The surface that the binder covered on malonyl CoA-acyl carrier protein transacylase, an enzyme of bacterial fatty acid synthesis, took in several strands, neighbouring loops and parts of helices. The binder was a 65-residue minibinder with three helices. All structures here were modelled, and every effect on binding is a prediction drawn from them, not a measurement.

Target sequence: MEDTERMDRKTAFIFAGQGSQYVGMGKELYQHNDVSRAVFDLADQELGYSLSDLCFYGPKEELDKTEHTQPAILTVSVAAARALMDQGINPDLTAGFSLGEYSALVLSGVLPFEAAVKLVRNRGRYMQEAVSQGVGGMAAVLGLETSGVEKACLEAESLGVVRIANYNCPGQVVISGENKALEAASARAMELGAKRVIPLEVSGPFHTGLLEPAARKLADELAGIGFSDPRIPVISNVTADYMADKSAVKELLPQQVMRSVLWEMSFRRMLADGVDTFVELGPGSVLKGFARKIDKNVKVLNVEDPSSLEAVVKYFND

Starting design: DDDLEDVLDVIFLESNGVLDKVESFEEFVDHFKDFIEEFGDDEDDKEEVLSYMRELYEKYKRRRR

Structure prediction before any mutation:
Amino acid sequence: MEDTERMDRKTAFIFAGQGSQYVGMGKELYQHNDVSRAVFDLADQELGYSLSDLCFYGPKEELDKTEHTQPAILTVSVAAARALMDQGINPDLTAGFSLGEYSALVLSGVLPFEAAVKLVRNRGRYMQEAVSQGVGGMAAVLGLETSGVEKACLEAESLGVVRIANYNCPGQVVISGENKALEAASARAMELGAKRVIPLEVSGPFHTGLLEPAARKLADELAGIGFSDPRIPVISNVTADYMADKSAVKELLPQQVMRSVLWEMSFRRMLADGVDTFVELGPGSVLKGFARKIDKNVKVLNVEDPSSLEAVVKYFND
Amino acid sequence: DDDLEDVLDVIFLESNGVLDKVESFEEFVDHFKDFIEEFGDDEDDKEEVLSYMRELYEKYKRRRR
């Protein structure tokens, strides 16, 4: 029987952040998709150097510098998203993880890609510069409940700044802070039953109060940029709720570098609001991995190259 | 299985550093050997871990071309 039931799908586009990049990312999209190519060419023009060459050919050491990583991920993510939208597939709402929040804001119409690509290069620079080399870092804590990790951080506070920087999914959070406090919280998390604590390859203790200098510089830069209200709802990492208007966006973005990324809560909010299909746009499939641990029954797809683009288009046309 | 998913997460997060240092898939696997052995006799879970590691290794080789 042909079914006349509601066929409307509720789709979220989600965007990963730093850690998802790799040498070679976006190359096939550039080569095979005119919409994607235009995004890369525009990034190169706006930045005044070949971000494209860095994405496609490395070297890895340069791509992994935060000031290059952030515009590179933004560019690949927007290239993938626009290629998918060119096929008539559009989001009902968006969210991005840390840097990825800017990708969501571009897609929601808050700021043009041209402004965003320069802004996130500076965001990366400000975050990289906010704390002296070797002062702190980040570590993923696996297999311990969030309350246990919070306890471990609280017990280490006398040794310095340390807190949960990212609430990713059940059984995985990232802690961030000064080296001594981070080491103590890590050891305590293991005593409390964590299966593993893995130091991350990042240049600083992001998403802590130590990033206040970066937040100030970012706020100053944002004051000079024209924003529009979101045309597509965007969930804030800081609040796990929709950003009401352009003023809220400008207020929240500087806070975001100092505050926890509430990813699991954001994802669960989208589920509660009826999202039944998630598409991760950009390099890798990190957020798809988190989604599976949050709700194994939800449909989560990713687009990073022409092959995955074709697969997602087919899914939506079936 | 939660234990399987936790192992896959560990391998993913640690693999970038390890893949830079190893010269073969077997060196890559050997790096995680003690961790994989924590599954005991569950051969299906071990095979899934090895298959995932193969995928990561082959993707790494492709990226370096």

The starting design had no reliable placement on the target. Each candidate added swaps to the best design so far and was compared with it. Swaps always refer to binder residues.

The first candidate, Asp20Tyr + Arg63Tyr, ranked about the same as the start. It put aromatic rings in place of charges in the first and third helices, but neither design could be placed with confidence, so there were no contacts to interpret. The swaps were not kept.

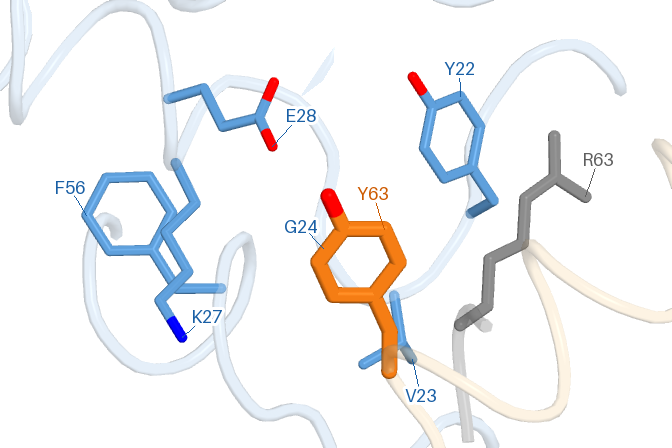
Arg63Tyr near target Tyr22, Val23 and Gly24, with the old side chain in gray, the new one in orange and target residues in blue. In every panel, a dashed line is a polar contact in that particular model; the description keeps to bonds found in a majority of the models.

Asp3Arg + Glu14His ranked worse. Both swaps removed acids from the first helix, but the binder's position remained uncertain and the cause could not be traced. The starting design stayed in place.

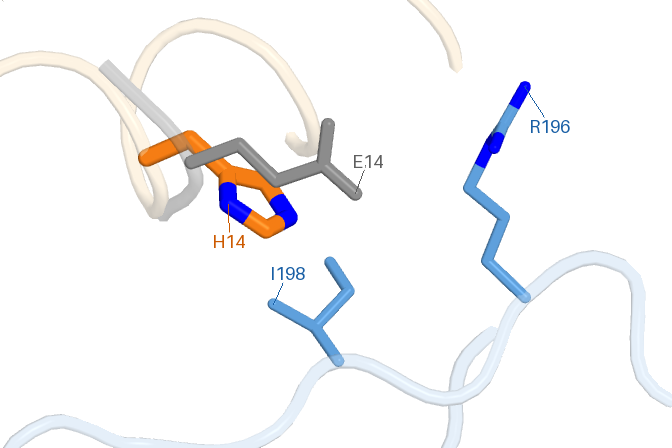
Glu14His beside target Arg196 and Ile198.

With Asp6Ile + Arg63Tyr, the modelled interface improved. The binder now had a defined pose, with Ile6 against target Gly143 and Lys195, and Tyr63 along the target loop of Tyr22, Val23 and Gly24. Tyr63 had brought no gain when paired with Tyr20, which suggested that a hydrophobic side chain at position 6 mattered, though it was not tested alone. This became the best design so far.

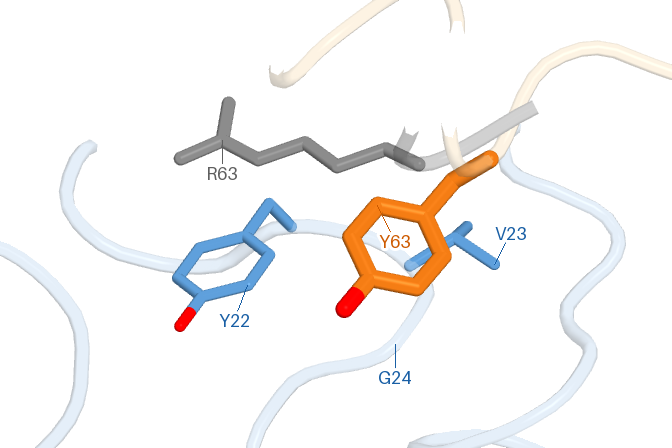
Arg63Tyr beside target Tyr22, Val23 and Gly24.

Glu14Lys + Arg65Leu left predicted affinity essentially unchanged. Lys14, in the first helix, still rested on target Ile198 but gave up the glutamate's salt bridge to target Arg196. Binder Glu38 paired with that arginine instead, perhaps compensating, and Ile6 reached target Leu142. The binder's last residue had no lasting contact in either form. Neither swap was retained.

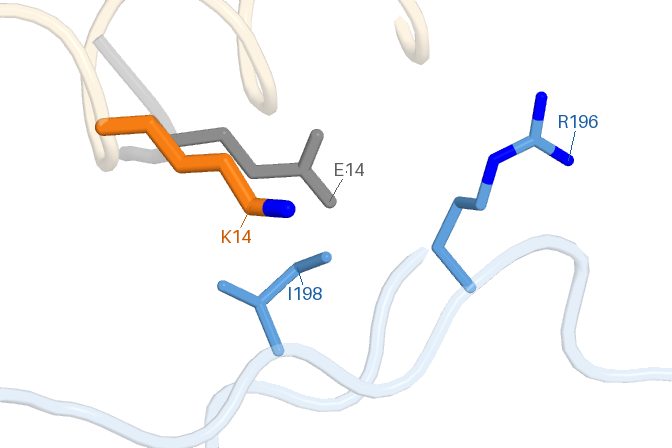
Glu14Lys with target Arg196 and Ile198.

Glu5Lys + Phe12Arg also made little difference to the ranking. In the first helix, Lys5 lay against target Lys293 as the glutamate had, but came close to the like charge of target Lys296. Phe12 had rested on target Val286, whereas Arg12 only grazed it and target Gln172 and Phe290. Ile6 again reached target Leu142, which may have offset these changes. The candidate was set aside.

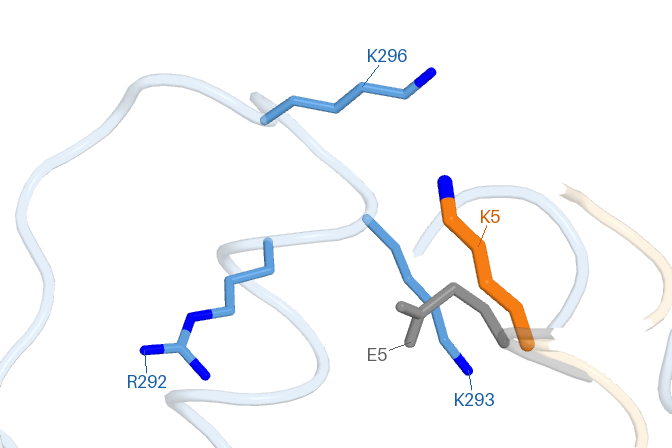
Glu5Lys near target Arg292, Lys293 and Lys296.

Predicted affinity increased with Glu14Leu + Asp20Tyr + Phe35Tyr. Leu14 offered a wholly nonpolar side chain to target Ile198, and binder Glu38 took over the salt bridge to target Arg196. Where Asp20 had made no stable contact, Tyr20 lay against target Val23 and Lys60 and hydrogen-bonded to the Val23 backbone. In the second helix, Tyr35 settled onto Arg196, which the phenylalanine had only brushed. Binder Asn16 also gained a hydrogen bond to the backbone of target Gln21, while binder residues 5, 9 and 63 lost some packing. Any of the three swaps could have contributed, and all were carried forward.

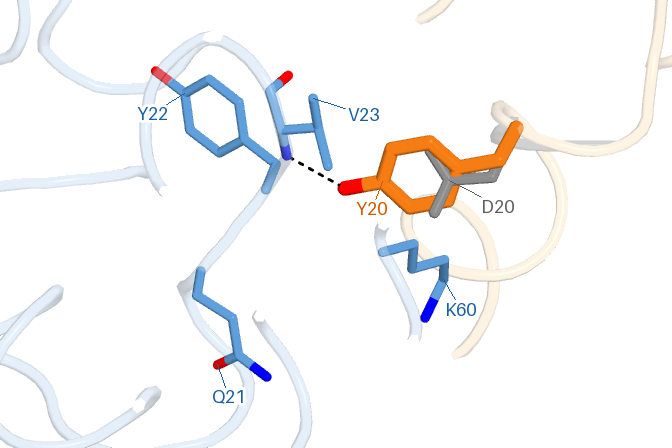
Asp20Tyr with target Gln21, Tyr22, Val23 and Lys60, the old binder laid onto the new pose.

Asp9Arg + Arg62Thr made the modelled interface deteriorate sharply. Asp9, in the first helix, had formed a salt bridge with target Lys293, and Arg9 put a positive charge there instead. Arg62, in the third helix, had paired with target Glu28 and Asp305, while the short, neutral threonine scarcely reached Glu28. Tyr20 also lost its hold on target Val23. Binder Glu5 picked up Lys293, but that apparently could not make up for disrupted charge pairing in two places. Both swaps were dropped.

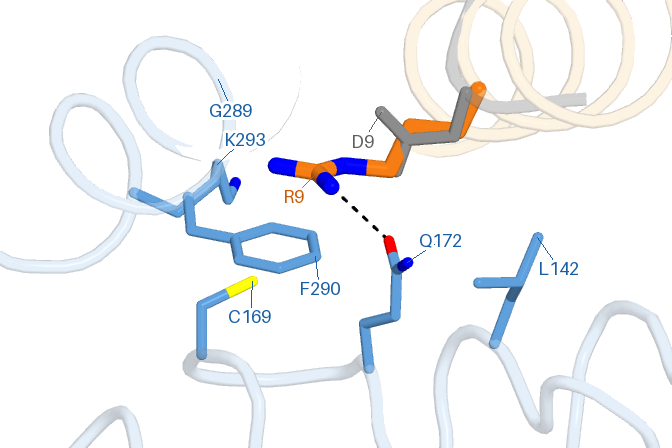
Asp9Arg among target Leu142, Gln172, Phe290 and Lys293.

Asp3Ile + Arg64Gln ranked far worse, and the binder could no longer be placed reliably. Asp3 had formed a salt bridge with target Lys195, which isoleucine cannot do, and Arg64 had leaned on target Val23 from the third helix. Losing a contact near each end of the chain may have unsettled the pose, but the two effects could not be separated. The best design so far stood.

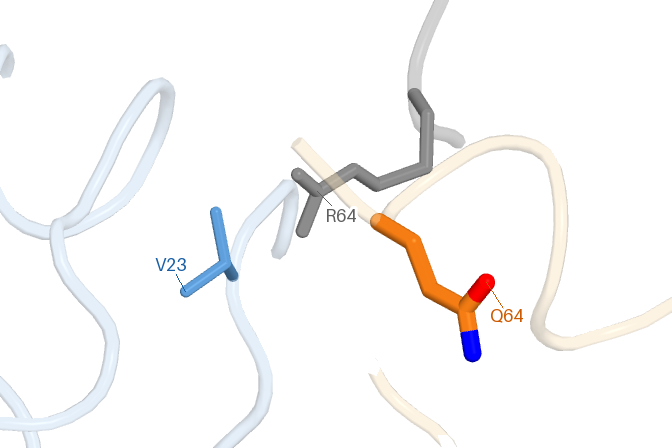
Arg64Gln near target Val23, the variant laid onto the earlier design's pose.

For Ile6Leu + Asn16Asp, predicted affinity decreased. Leu6 kept the isoleucine's contacts with target Leu142 and Lys195 and added Arg196. Asp16, in the first helix, traded the hydrogen bond to the target Gln21 backbone for a salt bridge with target Lys60, but also approached the negative charge of target Asp64. Binder Arg65 lost its backbone hydrogen bond to target Lys27. Repulsion or a poorer fit of leucine might have been responsible, and neither swap was kept.

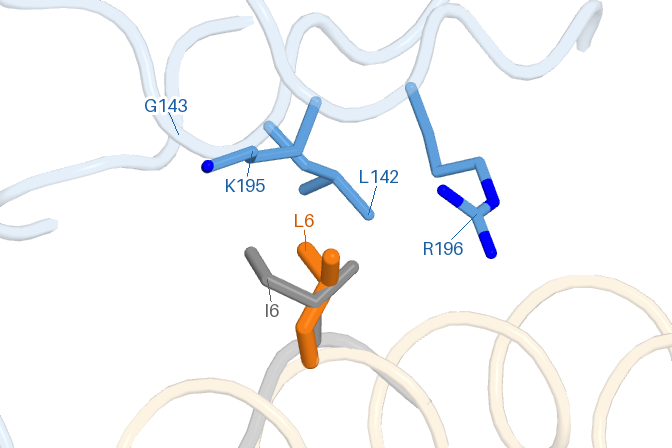
Ile6Leu beside target Leu142, Gly143, Lys195 and Arg196.

Ile6Leu + Leu13Ser + Tyr20Phe was expected to hurt binding greatly, and left no dependable pose. Leu6 had been compatible with a pose in the previous candidate, so it was unlikely to be the whole cause. Serine removed a nonpolar side chain that had lightly touched target Ala140 and Leu142, and phenylalanine lacked the hydroxyl with which tyrosine could bond to the target Val23 backbone. All three swaps were discarded.

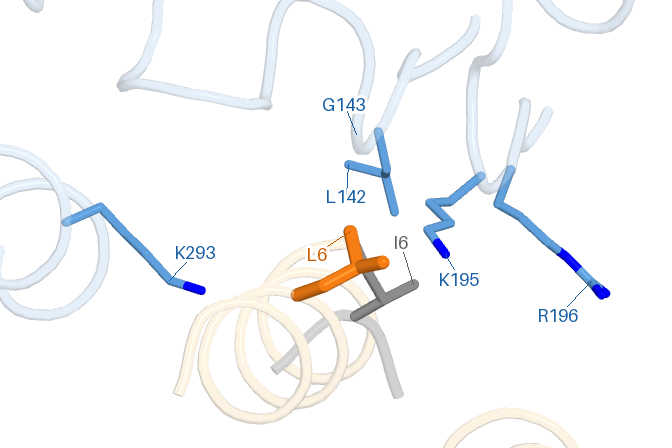
Ile6Leu with target Leu142, Gly143, Lys195, Arg196 and Lys293.

Gly17Asp + Tyr60His ranked better. Gly17, in the first helix, had made only slight contact with target Lys60, and aspartate formed a salt bridge with it. The gain came despite the nearby target acids Asp64 and Glu201 and the loss of Asn16's bond to target Gln21. Binder position 60, in the third helix, had no persistent target contact with either side chain, making the salt bridge the likelier, though unproven, explanation. This became the best design so far.

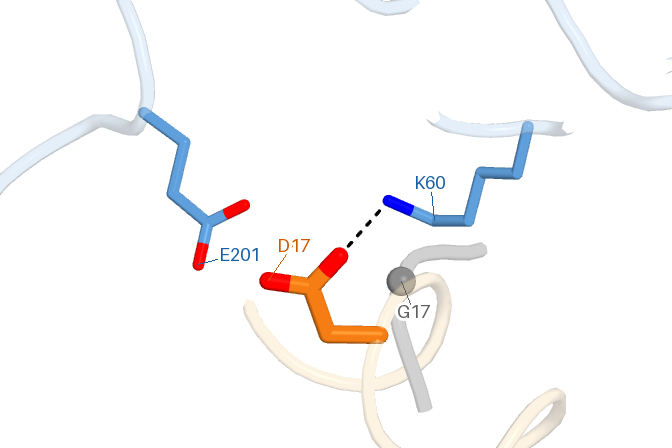
Gly17Asp with target Lys60 and Glu201.

The modelled interface deteriorated with Tyr20Trp + Tyr35Glu. Tryptophan still covered target Val23 and Lys60 but made no hydrogen bond to the Val23 backbone. Glu35 replaced ring packing against target Arg196 with a salt bridge, perhaps of little value where binder Glu38 had already supplied an acid. Both tyrosines stayed.

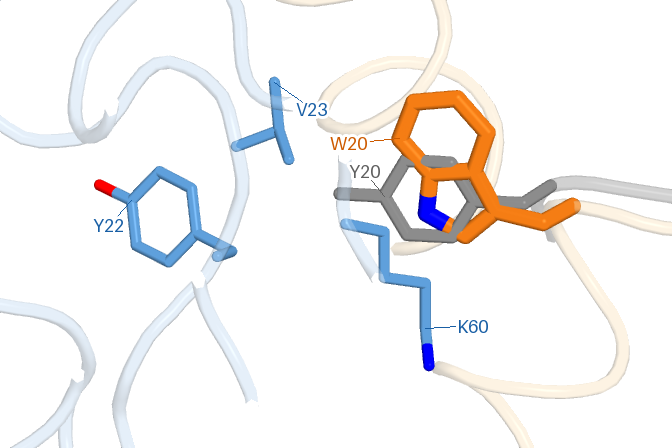
Tyr20Trp beside target Tyr22, Val23 and Lys60.

Val10Lys + Lys59Glu brought a large decrease in predicted affinity, and the pose became uncertain. Val10, in the first helix, had nestled against target Arg196 and Ile198, where lysine would put a positive charge beside the arginine. Lys59, in the third helix, had lain against target Tyr22 and paired with target Glu304, which glutamate would be expected to repel. Either mismatch could have been enough, and neither swap went forward.

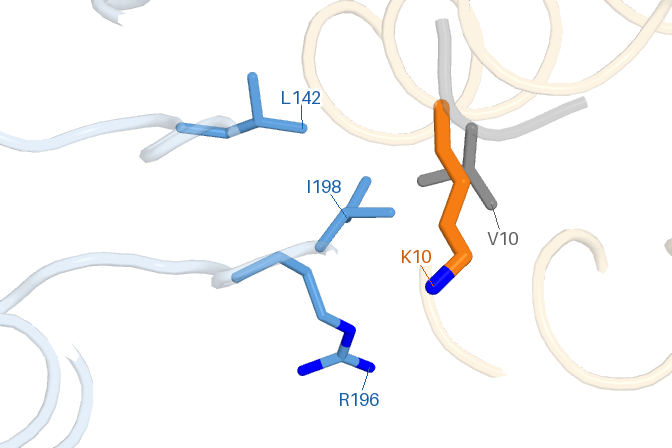
Val10Lys near target Leu142, Arg196 and Ile198.

Tyr20Arg + Tyr35His ranked worse than the best design so far. Arg20 stayed against target Lys60 and found a salt bridge with target Glu61, but lost both the packing and the hydrogen bond at Val23. Binder Asp17 also lost its pairing with Lys60. His35 kept contact with target Arg196 and added a hydrogen bond to it, so position 20 looked the more probable source of the decline. The candidate was not kept.

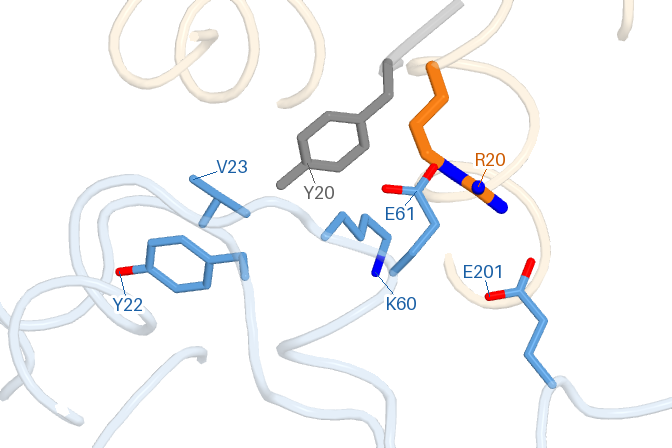
Tyr20Arg among target Val23, Lys60, Glu61 and Glu201.

With Leu13Ile + Tyr63Val, the modelled interface improved greatly. In the first helix, residue 13 shifted its contact from target Ile198 to Leu142. Val63 kept the contact with target Tyr22 but gave up the tyrosine's packing against target Gly24 and its hydrogen bond to target Asp305. The smaller valine or the branched isoleucine may have let the helices seat better, but the contacts did not explain so large a gain. Both swaps were carried forward.

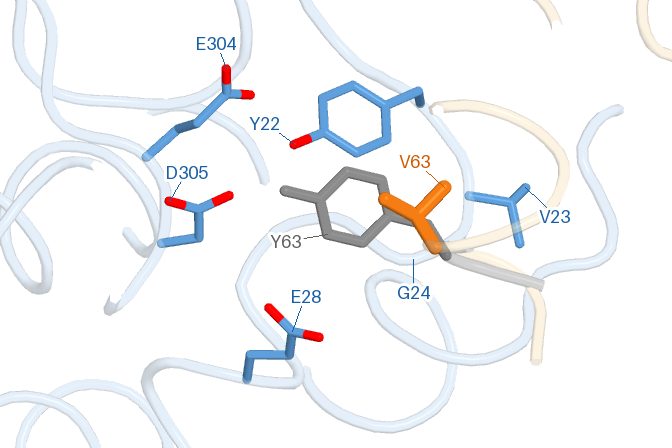
Tyr63Val with target Tyr22, Gly24 and Asp305.

Asp9Gln + Val63Tyr was expected to hurt binding. Gln9 lost the salt bridge to target Lys293, although it lay against that lysine and target Leu142 and hydrogen-bonded to target Gln172. Binder Glu5 paired with Lys293 instead, and Tyr63 regained the bond to target Asp305. These additions did not translate into a better ranking, consistent with a preference for aspartate at 9, valine at 63, or both. The swaps were dropped.

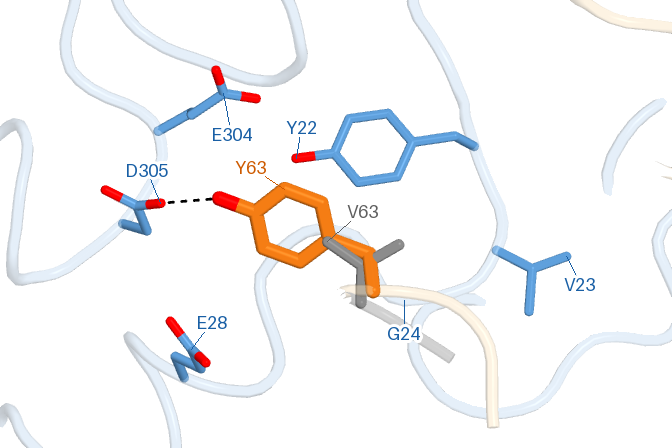
Val63Tyr with target Tyr22, Gly24 and Asp305.

The best design overall came from the Leu13Ile + Tyr63Val candidate. It ranked far better than the start and had a confidently predicted interface. Relative to the start, it carried Asp6Ile + Leu13Ile + Glu14Leu + Gly17Asp + Asp20Tyr + Phe35Tyr + Tyr60His + Arg63Val.

Final design: DDDLEIVLDVIFILSNDVLYKVESFEEFVDHFKDYIEEFGDDEDDKEEVLSYMRELYEKHKRVRR

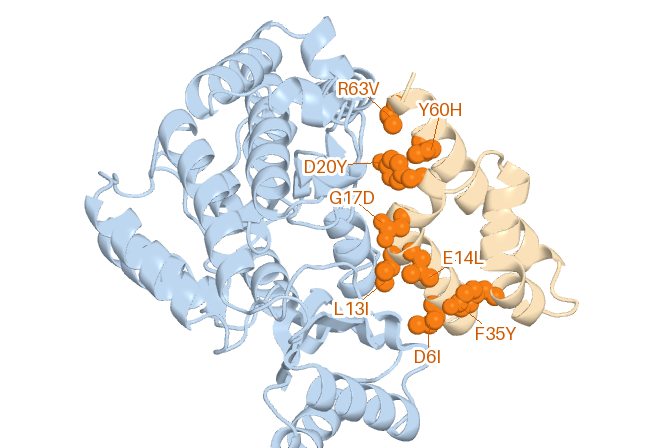
The whole final complex, with the target in pale blue, the binder in pale orange and side chains that differ from the start as orange spheres.

The predictions favored a first helix that laid aliphatic side chains on the target's strands: Ile6 and Ile13 at target Leu142, and Val10 and Leu14 at target Ile198. At position 20 they favored tyrosine, which both covered target Val23 and bonded to its backbone; candidates with phenylalanine, tryptophan or arginine there all ranked worse. Tyr35 against target Arg196 and a compact Val63 against target Tyr22 added to the packing.

Around these contacts, the predictions favored complementary charges. Binder Asp3, Asp9, Asp17 and Glu38 met target Lys195, Lys293, Lys60 and Arg196 respectively, while binder Lys59 and Arg62 met target Glu304 and Asp305. Because swaps always came in groups, each single preference remained an inference. The changes to avoid, on this evidence, were removing or reversing those charges, putting polar side chains at 10 or 13, and trading Tyr20's backbone bond for extra bulk or a new salt bridge.